The starting design was an 88-residue helical minibinder modelled against SdaR, the sugar diacid utilization regulator of Enterobacterales.

Target sequence: MIEVGSKVQPQRQIYYFREMAMLCLFRVLEDSYMVNFFINNVRQLLEHDSGEVLLDTLSSFIANNAEPGKTSLLLGIHRNTLTYRLQQIKKHIQLDPMVFTDLTQLAVSVHCYRRLNPRQSEWIDSLS

Starting design: HNLTPKEKEDARIIAIMEEKFANLIVQAAIILMEIPKDLKEAEAEFKKFERDTNEFKEKAKDEPEGDFHIKIANRVMDLVKEELRKAQ

Predicted structure:
Amino acid sequence: MIEVGSKVQPQRQIYYFREMAMLCLFRVLEDSYMVNFFINNVRQLLEHDSGEVLLDTLSSFIANNAEPGKTSLLLGIHRNTLTYRLQQIKKHIQLDPMVFTDLTQLAVSVHCYRRLNPRQSEWIDSLS
Amino acid sequence: HNLTPKEKEDARIIAIMEEKFANLIVQAAIILMEIPKDLKEAEAEFKKFERDTNEFKEKAKDEPEGDFHIKIANRVMDLVKEELRKAQ
């Protein structure tokens, strides 16, 4: 449950609470070439002219439990801008962030990418 | 760099197997995320995941790199089982 103040609650956000489980899953995956399947989704996204912005937007959307209002507020963008960016993600990599199973694949992909490209994860670690 | 017909067929089979395995990973991630929200639903989803994983392992036995995929599938299964057990 996400509450006012955005601080960690006893029941963490789905993705935040299960971050340790996702890390264990990544540990299983890094011994196989399957990590490349997931990383490729992020690499395809980064080929877009605004790829870095789309990745940041996607990461925030995942971190805020796919809540558009909270995500747009925390990013400091209009709701319409968020909707547009999520549509650009869908168009570019054919995974729809508004579809739960697609968003779950994207969450695994972002996690795998950040584990192997730690420059982006340093900001996340400093926030925890 | 021209792949032989056999090399092209093996690469195609491996790509199909990797996509099917990626879908199992997504199912596992969904179960792991569902555990704190609705344990009964996560347990129901686990039964489907277990059947799909066993099916995958049976098909993988005769495919290129199949033993490796079976090993990883078993490790993913063990991870999900452990998290379900902890939540009970």

Binder helix 1 lay along a largely hydrophobic surface, with A22, I25, V26 and I30 facing target residues including L25, F37, F38, F100 and T104. Helix 3 ran beside target C24 to S32, where binder R75 formed a salt bridge with target D31. All structures and outcomes here were computed, and none was tested experimentally.

Each variant carried one binder substitution and was compared with the template, meaning the best design up to that point.

## Variant 1: V26->Y

V26, on helix 1, rested against target T104 and Q105. Tyrosine here was predicted to be damaging. The variant could not be placed reliably on the target, perhaps because the ring overfilled a space suited to valine.

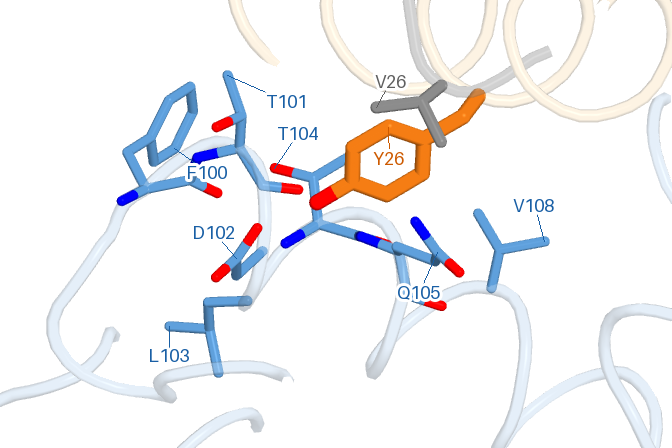
V26->Y overlaid on the template's pose near target T104 and Q105, with the old side chain gray, the new one orange and target residues blue. Here and below, any dashes link polar atoms that lie close in one sampled model; some don't hold up in repeat predictions, and the text doesn't count them.

## Variant 2: E34->A

E34, on helix 1, had no consistent contact with the target. Shortening it to alanine was predicted to be advantageous, and this variant became the template. A34 made no lasting contact either, although binder I72 now met target S32. Alanine may have stabilized the helix, but the contacts gave no direct explanation.

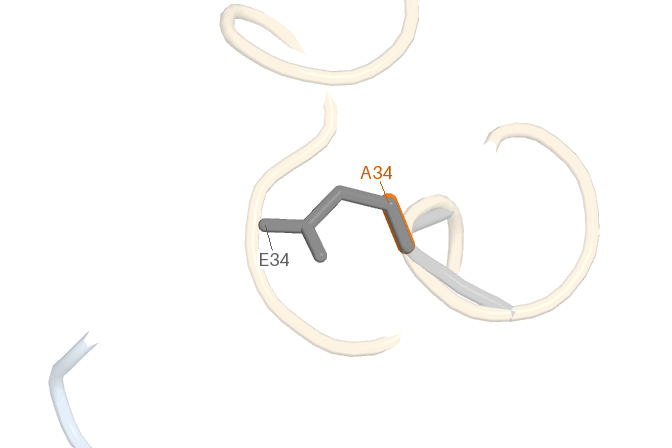
E34->A, with no target residue near enough to be drawn.

## Variant 3: I30->S

Serine replaced I30, which leaned from helix 1 onto target F100 and T104. The substitution was predicted to be damaging. S30 kept F100 but lost T104, while binder I72 left target S32 and binder P36 reached target I14. A small polar side chain probably covered this patch poorly.

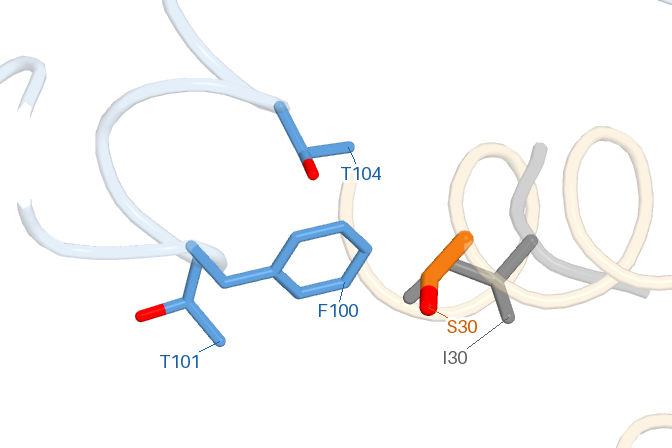
I30->S beside target F100, T101 and T104.

## Variant 4: A22->Y

The methyl group of A22, on helix 1, was tucked against target F37 and F38. Tyrosine was predicted to be severely damaging. No dependable binding arrangement emerged, suggesting that the helix approached these phenylalanines too closely to admit another ring.

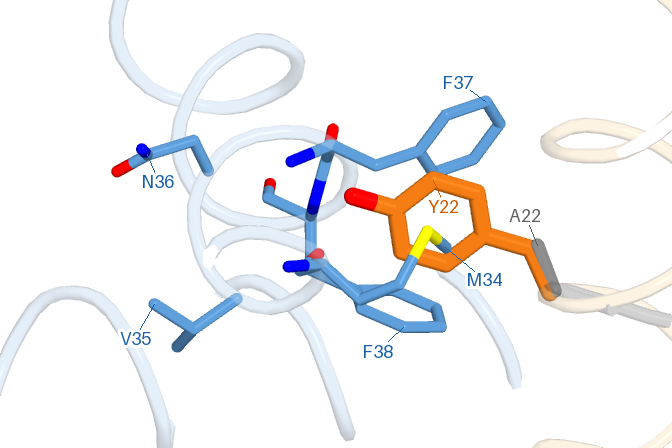
A22->Y overlaid on the template's pose near target M34, F37 and F38.

## Variant 5: A22->M

The same alanine, facing target F37 and F38, was changed to methionine. This too was predicted to be severely damaging, and the binder's placement became uncertain. Methionine is flexible and hydrophobic, so size was the likeliest problem with both replacements.

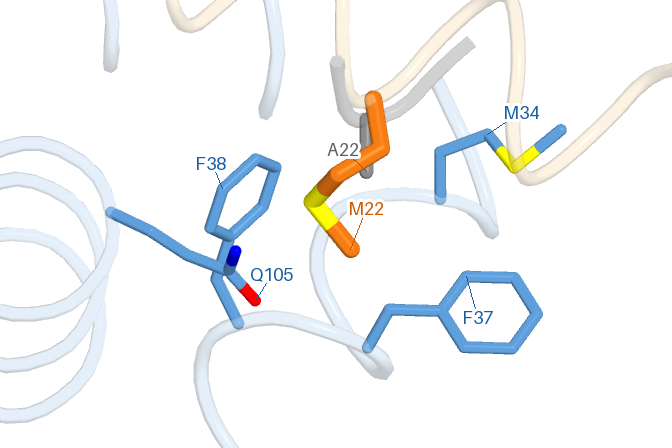
A22->M beside target M34, F37, F38 and Q105.

## Variant 6: A29->W

A29, on helix 1, only grazed target M22, L25, T104 and V108. Enlarging it to tryptophan was predicted to be damaging. W29 pressed against those residues and also reached target H111. Extra contact need not mean a better fit, and the bulky indole may have crowded the site.

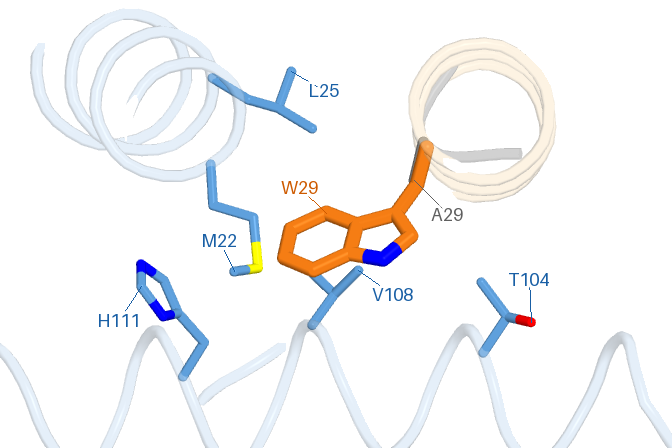
A29->W among target M22, L25, T104, V108 and H111.

## Variant 7: I30->V

Valine took one carbon from I30, the helix 1 partner of target F100 and T104. Even this was predicted to be damaging. V30 retained both partners, so no lost contact accounted for the result. Together with serine, it suggested that isoleucine's full nonpolar volume mattered.

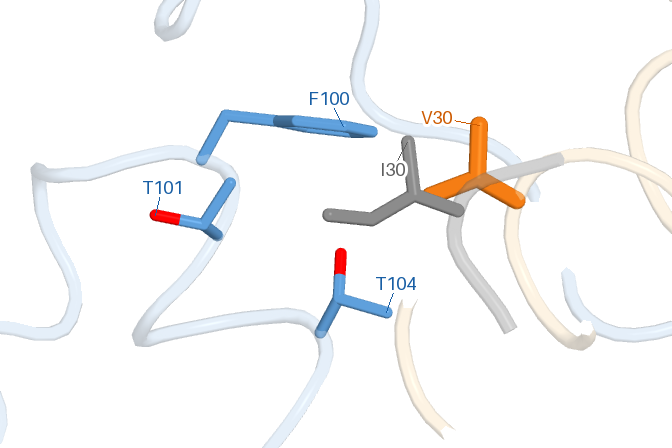
I30->V beside target F100, T101 and T104.

## Variant 8: F68->K

F68, on helix 3, lay against target S32. Lysine was predicted to be strongly advantageous and joined A34 in the template. K68 only brushed target Y33, while binder I25 gained contact with target M34. With so little contact from lysine itself, the benefit may have come from removing a rigid ring that sat awkwardly at this polar edge.

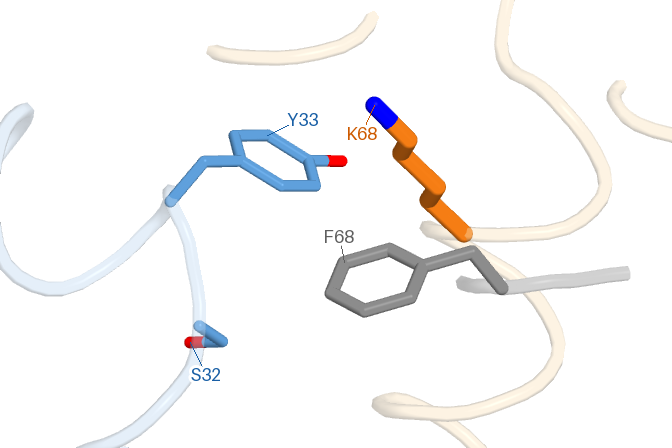
F68->K near target S32 and Y33.

## Variant 9: I72->E

One turn along helix 3, I72 touched target S32 and Y33. The change to glutamate was predicted to be advantageous and was carried forward. E72 kept both contacts and hydrogen-bonded to S32, which isoleucine's side chain cannot do and which plausibly explained the gain. On helix 1, F21 gained target Y33 and L32 gained target C24 and L25, while M33 lost target R18 and P36 lost target F17.

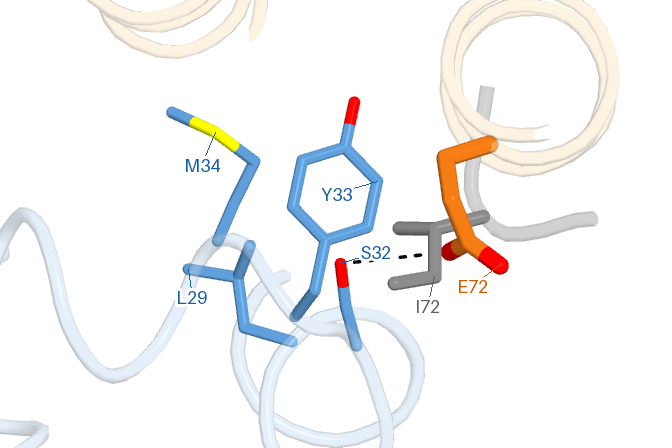
I72->E near target L29, S32, Y33 and M34.

## Variant 10: E72->Q

E72, hydrogen-bonded to target S32 and touching target Y33, was exchanged for its neutral amide counterpart. The effect was predicted to be severely damaging. Q72 still touched S32 but lost the hydrogen bond and the Y33 contact. Binder R75 also lost its bond to the target V28 backbone, and binder M33 and E83 parted from target M22 and C24. As the two side chains are similar in size, the carboxylate itself seemed to help seat helix 3.

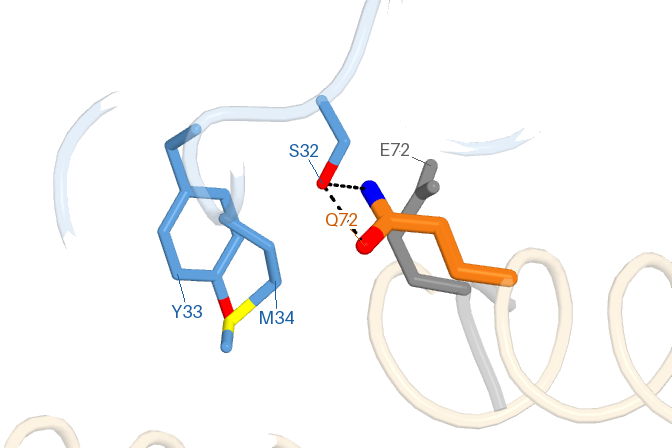
E72->Q near target S32, Y33 and M34.

## Variant 11: L32->A

L32, on helix 1, spanned target A21, C24 and L25. Trimming it to alanine was predicted to be damaging. A32 reached only target A21 and M22, and binder I25 lost target L25. New contacts from binder A29 and E83 apparently could not replace leucine's hydrophobic coverage.

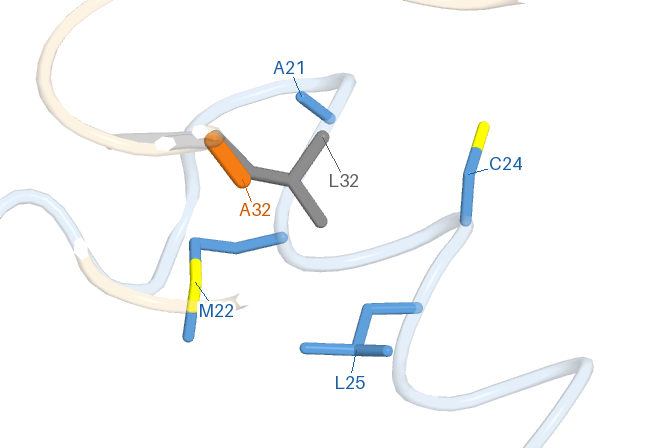
L32->A beside target A21, M22, C24 and L25.

## Variant 12: K37->W

K37, late in helix 1, touched target Y16 and sat near the similarly charged target R18. Tryptophan was predicted to be tolerated, with no clear benefit, so the template kept lysine. W37 met target Q11 instead. Any relief of repulsion may have been offset by leaving Y16.

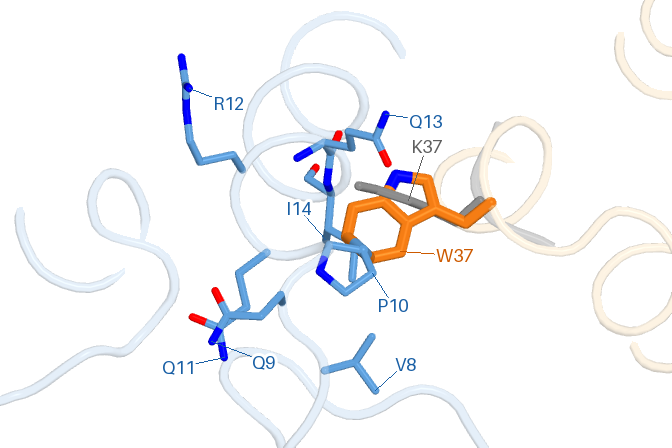
K37->W near the target stretch from V8 to I14, including Q11.

## Variant 13: R75->F

R75, on helix 3, formed a salt bridge with target D31, lay against target V28 and hydrogen-bonded to that valine's backbone. Phenylalanine was predicted to be severely damaging. No reliable complex resulted, probably because a phenyl ring offers neither the charge nor the hydrogen-bond donors of arginine.

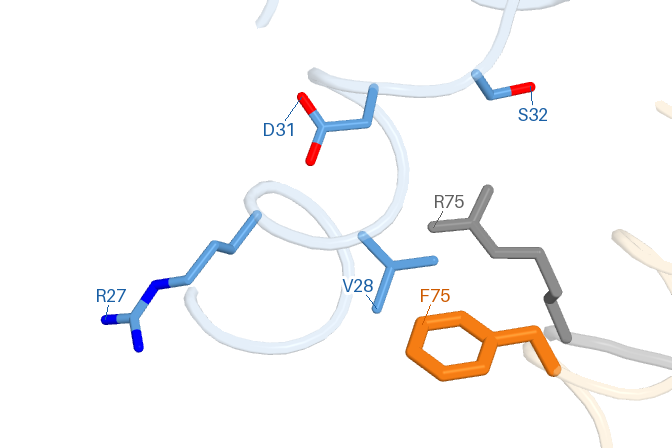
R75->F near target R27, V28, D31 and S32.

## Variant 14: E45->L

E45, on helix 2, made no persistent contact with the target. Leucine was predicted to be tolerated, leaving things essentially unchanged, and was not adopted. L45 likewise found no steady partner, as expected for a position outside the interface.

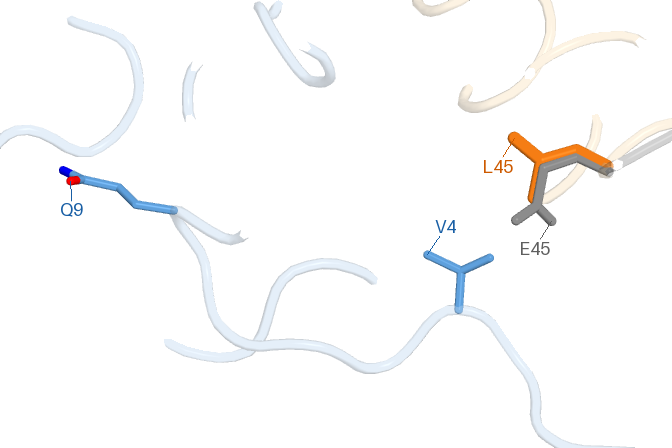
E45->L with target V4 and Q9.

## Variant 15: K68->L

In the current template, K68 on helix 3 rested on target Y33. A switch to leucine was predicted to be tolerated but no better, so lysine stayed. L68 kept the Y33 contact, although binder L32 and E83 lost target C24. Positive charge thus seemed dispensable, supporting the idea that the earlier gain came from removing phenylalanine.

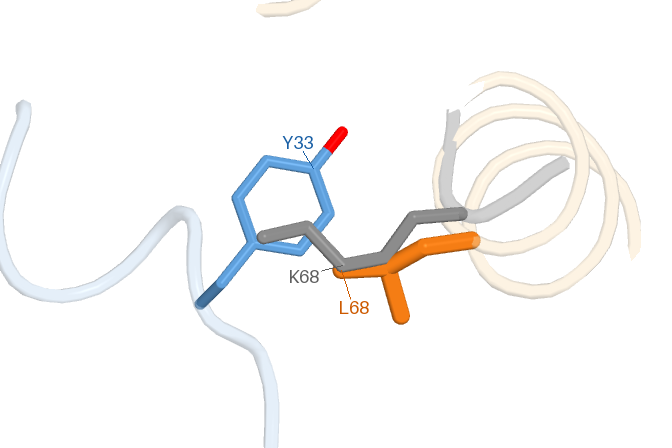
K68->L beside target Y33.

## Variant 16: E83->K

E83, late in helix 3, touched target C24. Reversing its charge was predicted to be damaging. K83 still met C24, but binder L32 no longer did, and binder K37 drew away from target R18. Disturbed packing around C24 may have contributed, though the contacts left the cause unclear.

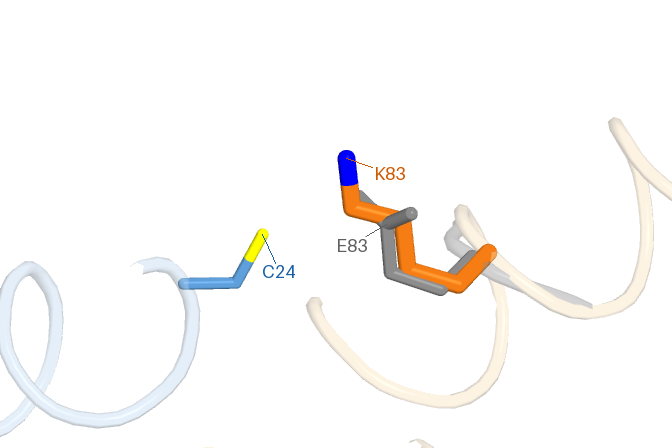
E83->K beside target C24.

## Variant 17: L32->H

Histidine replaced L32, which covered target A21, C24 and L25 from helix 1. This variant was predicted to be damaging. H32 only skimmed A21 and L25. Binder I25 and R75 lost packing against target L25 and V28 respectively, although binder M33 gained target F100 and T104. Like alanine, the polar ring probably could not reproduce leucine's hydrophobic fit.

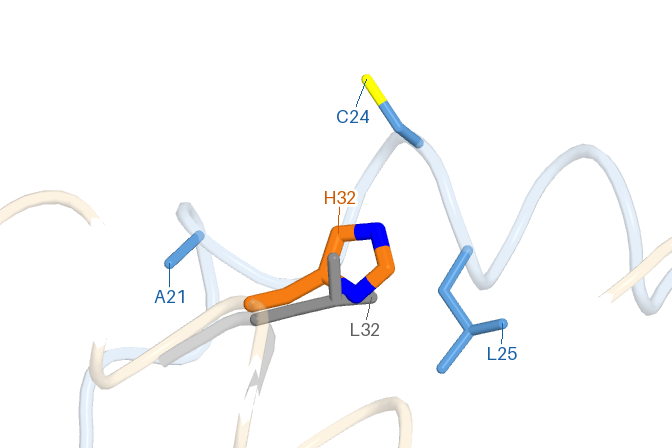
L32->H beside target A21, C24 and L25.

## The best design and what the target favors

The best design was variant 9, combining E34->A, F68->K and I72->E. Its interface was modelled with confidence and predicted to be far better than that of the starting design.

Final design: HNLTPKEKEDARIIAIMEEKFANLIVQAAIILMAIPKDLKEAEAEFKKFERDTNEFKEKAKDEPEGDKHIKEANRVMDLVKEELRKAQ

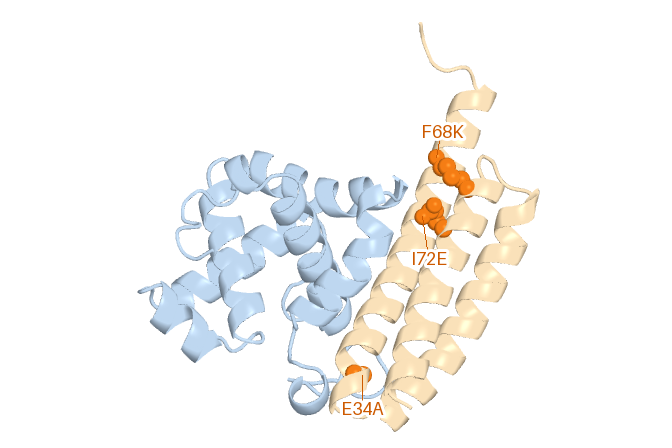
The whole final complex, with the target pale blue, the binder pale orange and the substituted side chains A34, K68 and E72 as orange spheres.

On helix 1, the predictions favor closely fitted hydrophobic side chains: a small A22 against target F37 and F38, a compact V26 at target T104 and Q105, I30 on target F100 and T104, and L32 across target A21, C24 and L25. Binder F21 and I25 also lined this face but were not varied. The results argue against bulky replacements at 22, 26 and 29, and smaller or polar ones at 30 and 32.

On helix 3, the predictions favor specific polar interactions, with E72 hydrogen-bonding to target S32 and R75 engaging target D31 and the V28 backbone. They prefer lysine or leucine to phenylalanine at 68, and disfavor glutamine at 72, phenylalanine at 75 and lysine at 83. Elsewhere on the binder, they favor alanine over glutamate at 34, while 37 and 45 were indifferent to the one substitution tried at each.